# Side-chain swaps in a minibinder against a DUF2507 protein

A tyrosine near the start of a helix marks one end of the binding site on this target, a DUF2507 domain-containing protein from Bacillales. From there, a largely hydrophobic surface runs across several helices, with charged residues along the way.

Target sequence: MEGYKMKTIPTFGYEIIRDHLLPSILGKHEEDVLYWAGKEIARKFPLFSMDELPSFFMEAGWGQLVLEKETKDELHYILLTTEELPLNIVQRCFRLEAGFLAEQKQKQLGYLTECYEEKDNDKHVVKFTLKWDLKEKI

The starting design is a 75-residue minibinder that meets this surface with three helices.

Starting sequence: HISPEELREILRELKSEFLDFAREVLEASGDDDRAAEILIKIAPDVLDIVINHGSPEVILETITGVRKFMKKINQ

Folding the sequences together gives this model.
């Protein structure tokens, strides 16, 4: 488990802030505030294309993002942990990542886009569903 | 009883203390990678969202959470 432990020192401060400090101050408002904050991150770190998402997620410490499926009005991603970036799937609020995904797609597509997340604690993954409304131009 | 504008000002003052604490935590843990850099850039935005768009109830609850957390770590 050497690779697993090599992120302990670099990620400990990040985990204190992300998993303890922010939830403590936001309380029951954590989901809505983080969703909005994720959209702000997308505005500060605009990506050229959706193909850049996996690299950005690894850089941000968010995990390994994999595109599973695309339809006419949906994108389905799965977020995986790695040995070098173990994620606290049970405790962490992933509305931050969902907000980033929604805003990033909306800016590139031009239609109203929302993102929903679903945790699978048994499989240690998070699923994101991006959905846009082709009748609601931005 | 405190006005909504007074609540916002209290949270703005607490925001500065929180950001200083967050920077100290990252510095003390040695988190100087890209993930830590991104997180510290958005920390002010999280509190600004509450300050600028939160109802008085939301702001008050956030003030309470910040004070409780800061009191706990100072023990």
């Amino acid at each position: 488990m050497e690779g697993y432990k090599m992120k302990t020192i670099p990620t400990f401060g990040y985990e204190i802030i992300r998993d303890h400090l922010l939830p403590s101050i936001l309380g029951k408002h954590e989901e809505d505030v983080l969703y909005w904050a994720g959209k702000e991150i997308a505005r500060k770190f605009p990506l050229f294309s959706m193909d850049e998402l996996p690299s950005f997620f690894m850089e941000a410490g968010w995990g390994q993002l994999v595109l599973e499926k695309e339809t006419k009005d949906e994108l389905h991603y799965i977020l995986l942990t790695t040995e070098e970036l173990p994620l606290n799937i049970v405790q962490r609020c992933f509305r931050l990542e969902a907000g980033f995904l929604a805003e990033q797609k909306q800016k590139q597509l031009g239609y109203l886009t929302e993102c929903y997340e679903e945790k699978d604690n048994d499989k240690h993954v998070v699923k994101f569903t991006l959905k846009w409304d082709l009748k609601e131009k931005i | 009883h405190i006005s909504p504008e007074e609540l916002r000002e209290i949270l703005r003052e607490l925001k500065s203390e929180f950001l200083d604490f967050a920077r100290e935590v990252l510095e003390a843990s040695g988190d100087d990678d890209r993930a830590a850099e991104i997180l510290i850039k958005i920390a002010p935005d999280v509190l600004d969202i509450v300050i600028n768009h939160g109802s008085p109830e939301v702001i008050l609850e956030t003030i309470t959470g910040v004070r409780k957390f800061m009191k706990k770590i100072n023990q």

Every structure and binding outcome here comes from prediction, and nothing has been measured. Each trial makes one swap in the reference, meaning the best design so far.

## Trial 1: F69V

With F69V applied, binding to the target is predicted to be enhanced. In the binder's third helix, F69 rests against target L21. The smaller valine only grazes target L21, S24 and I25, so added contact does not explain the gain. The ring may be an awkward fit here. V69 is carried forward.

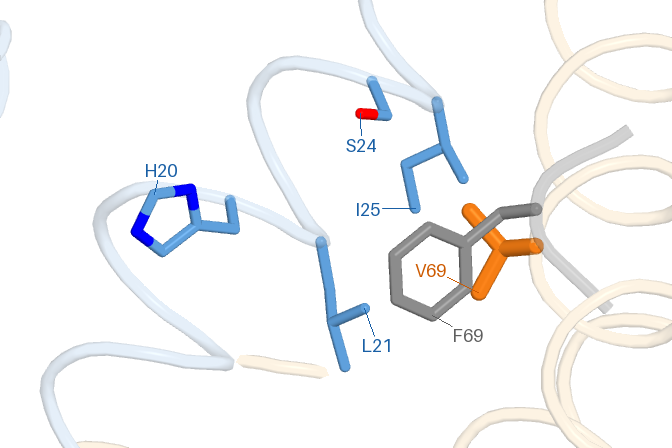
F69V, with the old side chain in gray, the new one in orange, and target H20, L21, S24 and I25 in blue. Throughout, dashed lines are the polar contacts of just the one model drawn; the discussion ignores those that don't recur across predictions.

## Trial 2: I42T

The I42T variant is expected to bind about as tightly as the reference. I42, in the binder's second helix, lies against target I41 and L96. Threonine keeps the branched shape but is shorter and more polar, and it reaches only target I41. Losing the leucine contact appears to cost little. The reference keeps I42.

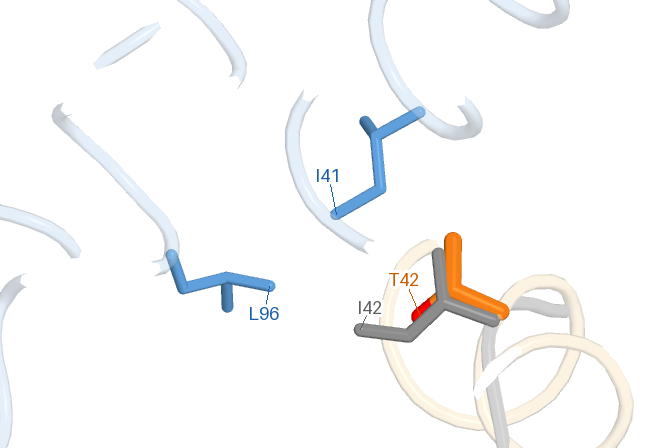
I42T beside target I41 and L96.

## Trial 3: L39F

The binder is changed by L39F, and what follows is a large impairment of predicted binding. L39, also in the second helix, sits against target Y14 and I17. The phenylalanine cannot be placed reliably, so its contacts are unknown. A rigid ring may be too bulky for the space that leucine fills. L39 stays.

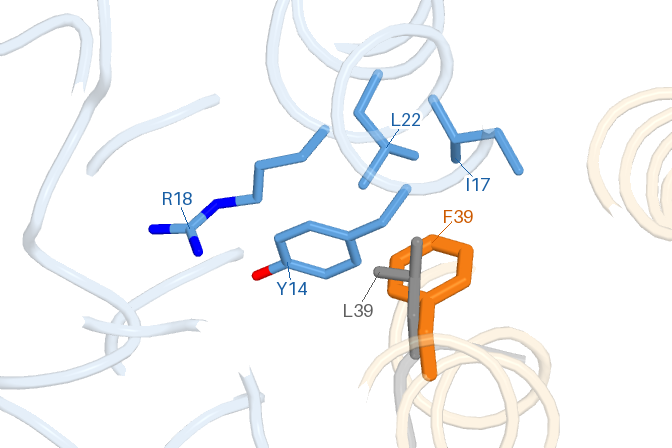
L39F with target Y14, I17, R18 and L22.

## Trial 4: I38R

Modelled binding after I38R is greatly reduced. From the binder's second helix, I38 fits a hydrophobic patch formed by target F45, F56 and A60. Arginine keeps the latter two and forms a salt bridge with target E59, but leaves F45. Binder V25 and S29 also lose touch with target G13, and binder A35 with target Y14. The new charge pair apparently cannot make up for the disturbed packing, and I38 stays.

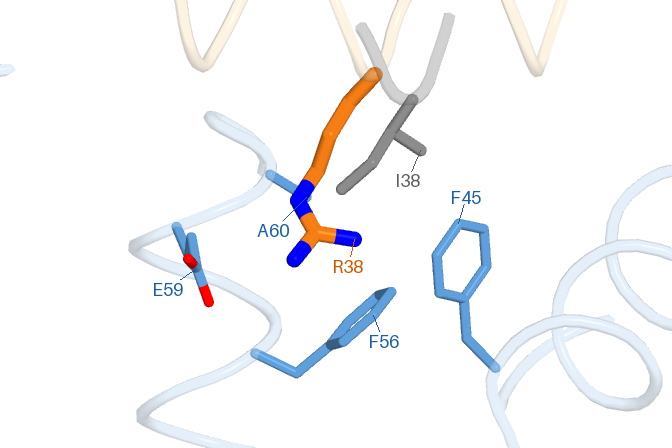
I38R among target F45, F56, E59 and A60.

## Trial 5: R34H

With R34H applied, binding is predicted to be reduced. R34, early in the binder's second helix, forms a salt bridge with target E59. Histidine still touches that glutamate, but it is shorter and mostly uncharged at neutral pH. The bridge disappears, which is the likely cause of the decline. R34 is retained.

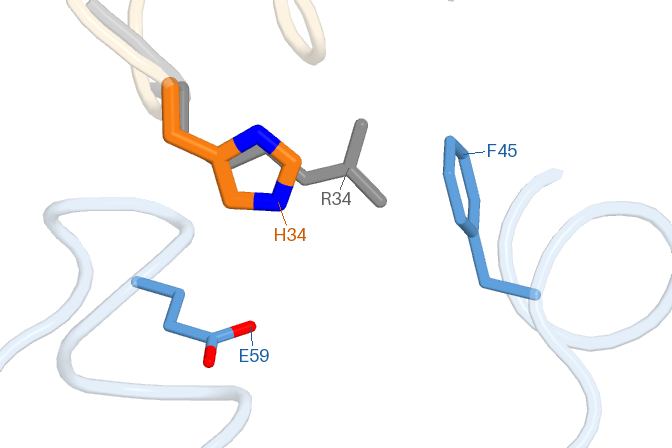
R34H near target F45 and E59.

## Trial 6: V46A

The V46A variant is expected to bind more tightly than the reference. V46, in the binder's second helix, presses on target L26, whereas alanine only brushes target L26, V33, L34 and A37.

Contacts also shift farther away. Binder R34 gains target F45, and binder L39 gains target R18. Meanwhile binder F18 and V25 part from target L22 and I16, respectively, and binder S29 loses its hydrogen bond to the backbone of target G13. The smaller side chain may let the helix settle more comfortably. A46 joins V69 in the reference.

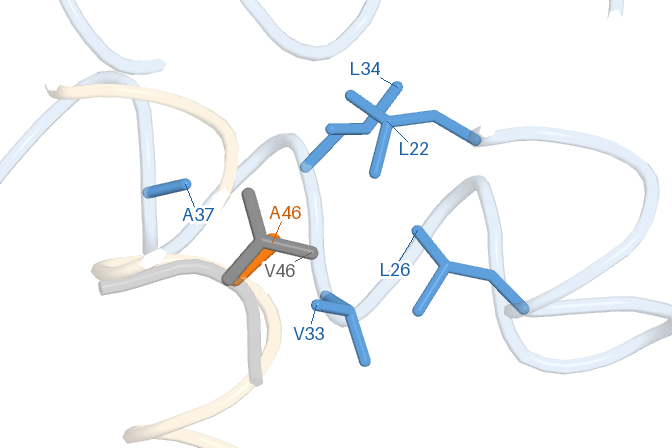
V46A with target L22, L26, V33, L34 and A37.

## Trial 7: I38M

The swap I38M brings a large impairment of computed binding. Methionine touches the same target residues as isoleucine: F45, F56 and A60. However, binder A35 loses its backbone hydrogen bond with target E59 and its contact with target A60, and binder V69 separates from target I25.

Arginine and methionine are both longer than isoleucine and lack its branch near the backbone. Their results suggest that this position needs a compact shape, and that hydrophobicity alone is not enough. I38 stays.

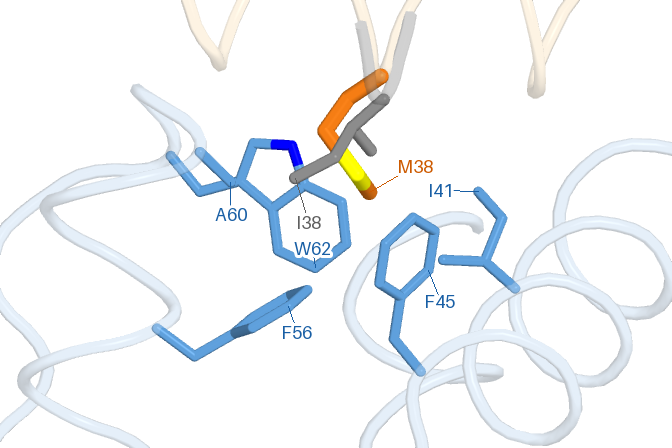
I38M among target I41, F45, F56, A60 and W62.

## Trial 8: D31F

Predicted binding after D31F is sharply reduced. D31, in the loop between the binder's first two helices, hydrogen bonds to target T11 and to the backbone of target Y14. Phenylalanine cannot make these bonds and lies against target P10 and Y14 instead. Binder A35 loses target Y14, and binder L39 loses target R18. Either the missing bonds or the intruding ring could be responsible, and this trial alone cannot separate them. D31 is kept.

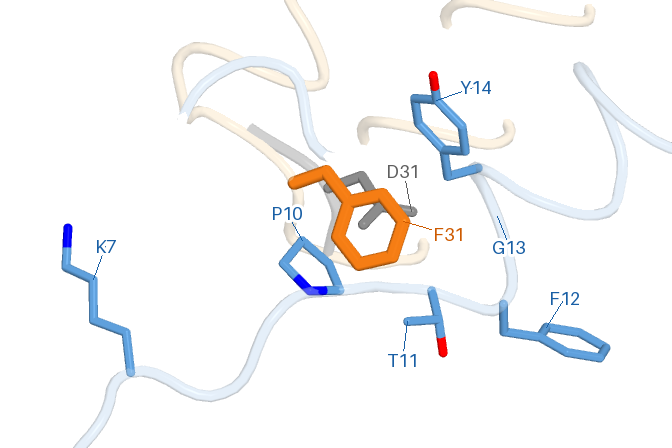
D31F near target P10, T11, G13 and Y14.

## Trial 9: L39A

With L39A applied, binding is predicted to be much weaker. Leucine spans target Y14, I17 and R18, while alanine reaches only the tyrosine. Binder V25 also loses target I17, and binder A35 loses target Y14. Since both a larger and a smaller residue fare badly, this spot seems closely matched to leucine's size and shape. L39 remains.

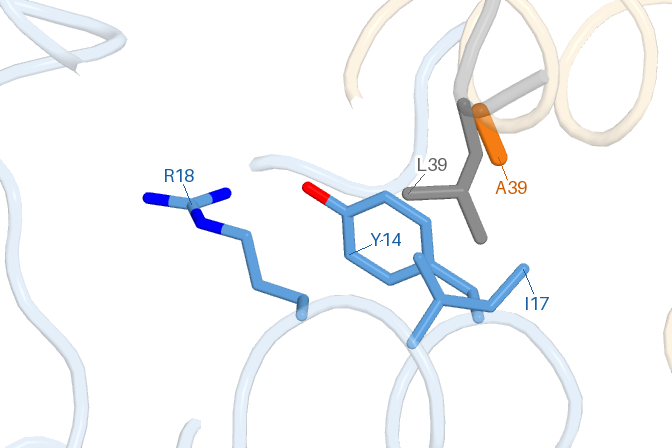
L39A beside target Y14, I17 and R18.

## Trial 10: R34E

The R34E variant is expected to bind far more loosely than the reference. Arginine lies against target F45 and pairs with target E59. Glutamate gives up both the ring contact and the salt bridge, and sets a negative charge beside that of E59. The distant bridge between binder E61 and target K28 is lost too.

Removing the positive charge with histidine hurts, and reversing it hurts greatly, as one would expect if charge pairing matters here. R34 stays.

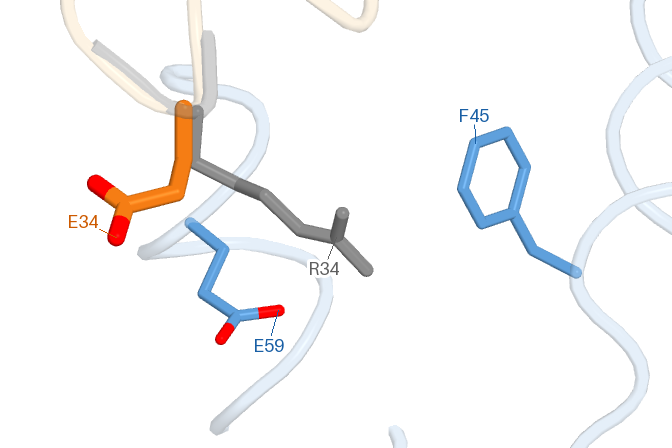
R34E with target F45 and E59.

## Trial 11: G65N

The binder is changed by G65N, and the predicted result is enhanced binding. G65, in the binder's third helix, has no side chain and makes only faint contact with target S24 and I25. Asparagine reaches across, rests on target I25 and hydrogen bonds to its backbone. Binder A46 also comes into contact with target L26. Filling a gap while supplying a polar partner plausibly accounts for the gain. N65 enters the reference alongside A46 and V69.

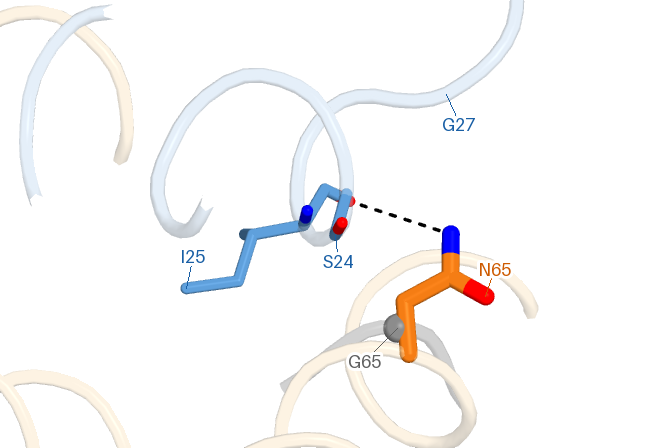
G65N beside target S24, I25 and G27.

## Trial 12: V69L

Modelled binding after V69L is essentially unchanged. In the current reference, valine contacts target I25, and the longer leucine adds target L21. Binder F18, V25 and D31 gain contacts with target L22, I16 and T11, respectively, while binder A46 loses target L26. The extra contacts bring no clear benefit, so either aliphatic residue seems adequate. V69 is retained.

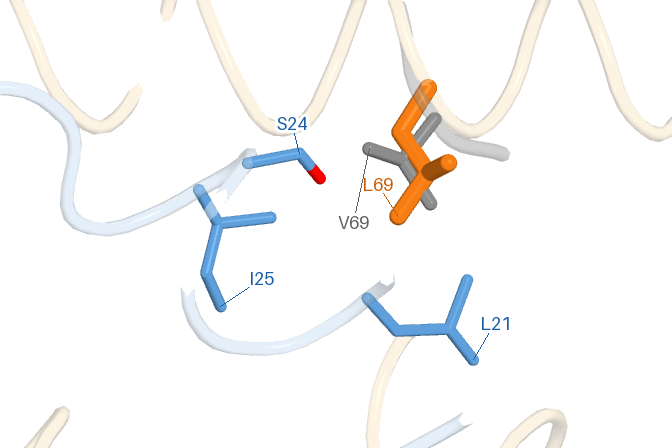
V69L with target L21, S24 and I25.

## Trial 13: F21W

With F21W applied, binding is predicted to be maintained. F21, in the binder's first helix, leans on target L21, and the broader tryptophan also covers target I17. Binder V69 gains target L21, but binder V25 loses target G13 and I17. The larger ring may simply take over surface from its neighbour. The reference keeps F21.

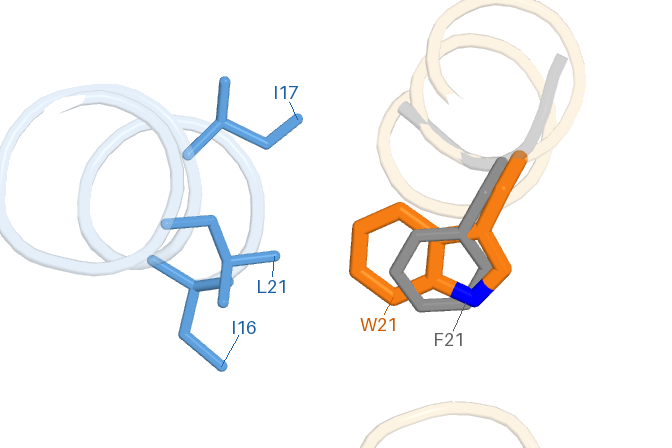
F21W near target I16, I17 and L21.

## Trial 14: I42T

Made again, now alongside A46 and N65, I42T is expected to leave binding on par with the reference. This time threonine holds target L96 and lets go of target I41, the reverse of the earlier trial. Neither contact seems essential by itself. I42 stays.

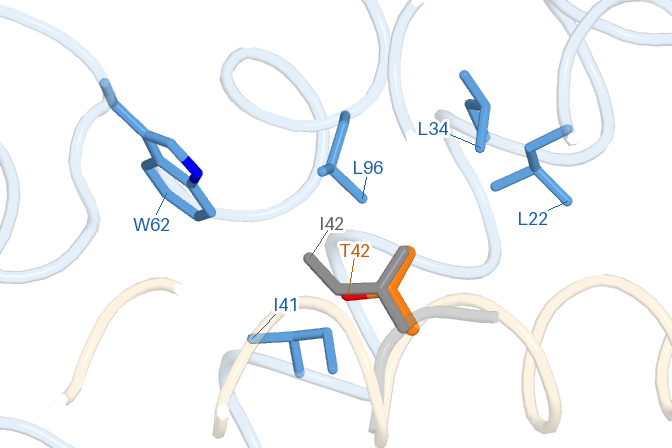
I42T among target L22, L34, I41, W62 and L96.

## Trial 15: V25A

The swap V25A has no clear net effect on computed binding. V25, in the binder's first helix, covers target G13 and I17, which alanine only skims. Binder L26 and D31 lose their contacts with target G13, while binder D31 gains a hydrogen bond to target T11 and binder V69 reaches target L21. These changes may offset one another. V25 is kept.

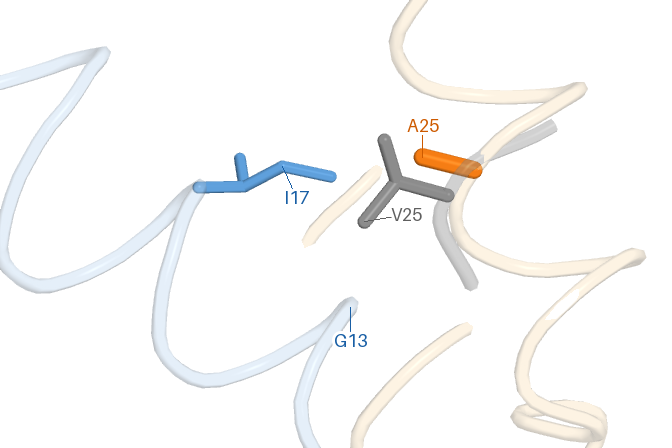
V25A beside target G13 and I17.

## Trial 16: D31K

Predicted binding after D31K is about the same. Aspartate hydrogen bonds to the backbone of target G13 and Y14, whereas lysine makes only glancing contact with target P10.

This helps to interpret D31F. Because the hydrogen bonds and negative charge can go without evident cost, the phenylalanine's penalty more likely comes from its ring crowding the area around target Y14. A flexible lysine can presumably turn toward solvent. D31 remains.

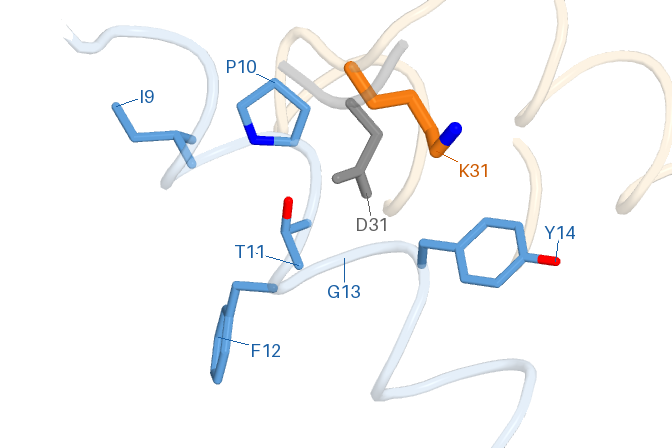
D31K with the target stretch from I9 to Y14.

## Trial 17: S3T

With S3T applied, binding is expected to hold steady. Position 3 lies in the loop at the binder's N-terminus, where neither serine nor threonine makes lasting contact with the target. A conservative swap away from the interface has little to act on, and S3 stays.

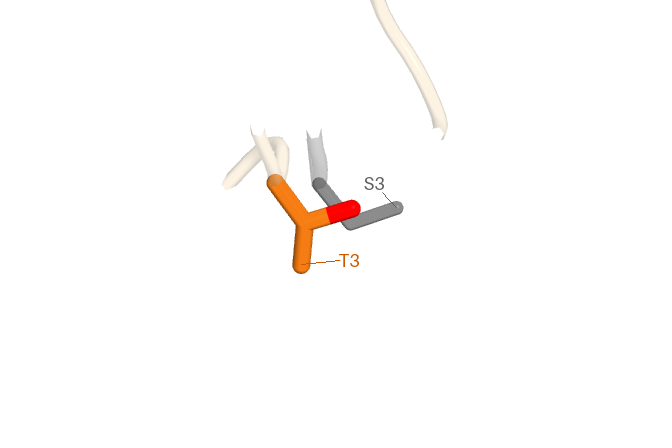
S3T, with no target residue near enough to be drawn.

## Trial 18: I42V

The I42V variant is predicted to bind about as well as the reference. Valine is one carbon smaller than isoleucine yet still reaches target I41 and L96. Together with the threonine trials, this suggests that the position tolerates a slightly smaller branched residue. The reference keeps I42.

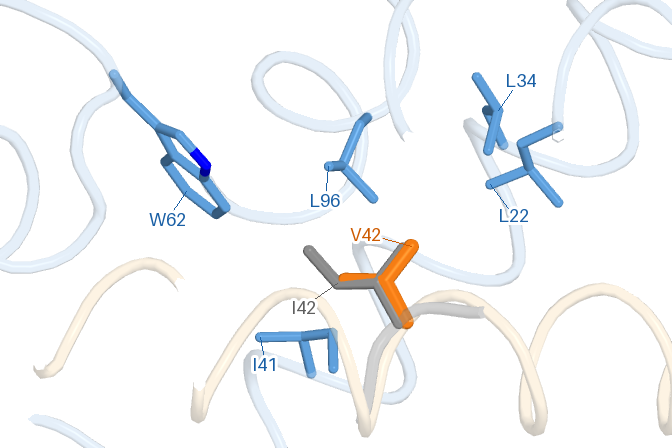
I42V among target L22, L34, I41, W62 and L96.

## Trial 19: D32F

The binder is changed by D32F, with no net effect on modelled binding. Neither side chain at this loop position engages the target consistently, although neighbouring binder D31 loses its hydrogen bond to the backbone of target G13. A ring that is costly at position 31 is tolerated one residue along, probably because it stays clear of the interface. D32 is retained.

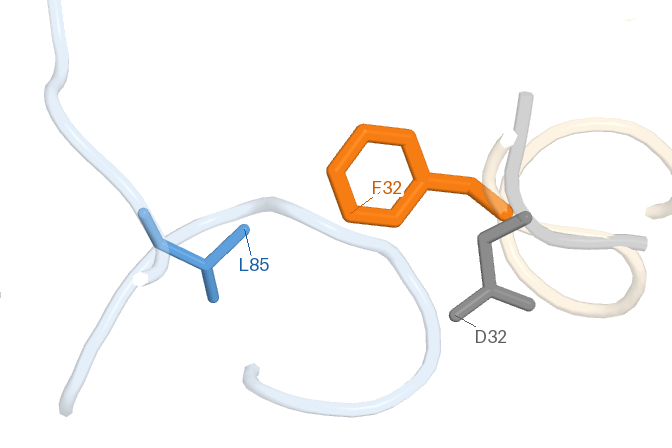
D32F with target L85.

## The final design

The best design is the reference established in trial 11, carrying V46A, G65N and F69V. It is predicted to bind far better than the starting design, and its interface is modelled with confidence.

Final sequence: HISPEELREILRELKSEFLDFAREVLEASGDDDRAAEILIKIAPDALDIVINHGSPEVILETITNVRKVMKKINQ

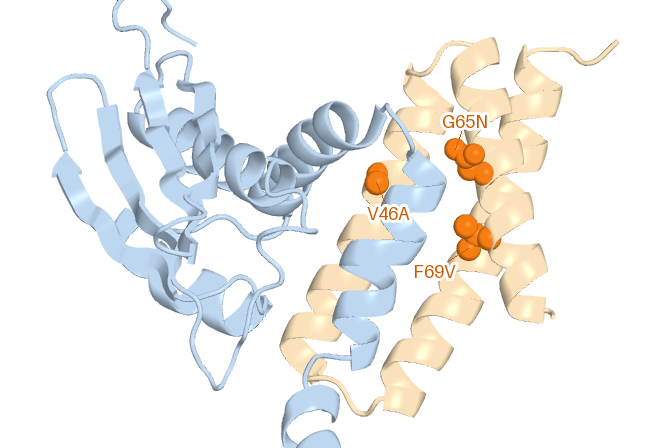
The final complex, with the target in pale blue, the binder in pale orange and the side chains that differ from the start as orange spheres.

## What this target wants from a binder

The predictions point to binder positions 34, 38 and 39, all in the second helix, as the anchors among those tested. They favor arginine at 34 to pair with target E59, a compact isoleucine at 38 against target F45, F56 and A60, and leucine at 39 against target Y14, I17 and R18. They disfavor removing or reversing the charge at 34, lengthening 38, and either enlarging or shrinking 39.

The predicted gains come near target I25 and L26. There the favored binder residues are a small alanine at 46, an asparagine at 65 that can hydrogen bond to the target backbone, and valine or leucine in place of phenylalanine at 69.

Binder positions 3, 21, 25, 32 and 42 accept the swaps tried without predicted benefit. Position 31 takes aspartate or lysine, but the predictions advise against phenylalanine there. Other modelled contacts, such as those of binder F18, I49 and H53, are untested. Overall, the predictions favor side chains that fit the available space and leave the anchors seated, even when a larger residue would touch more of the target.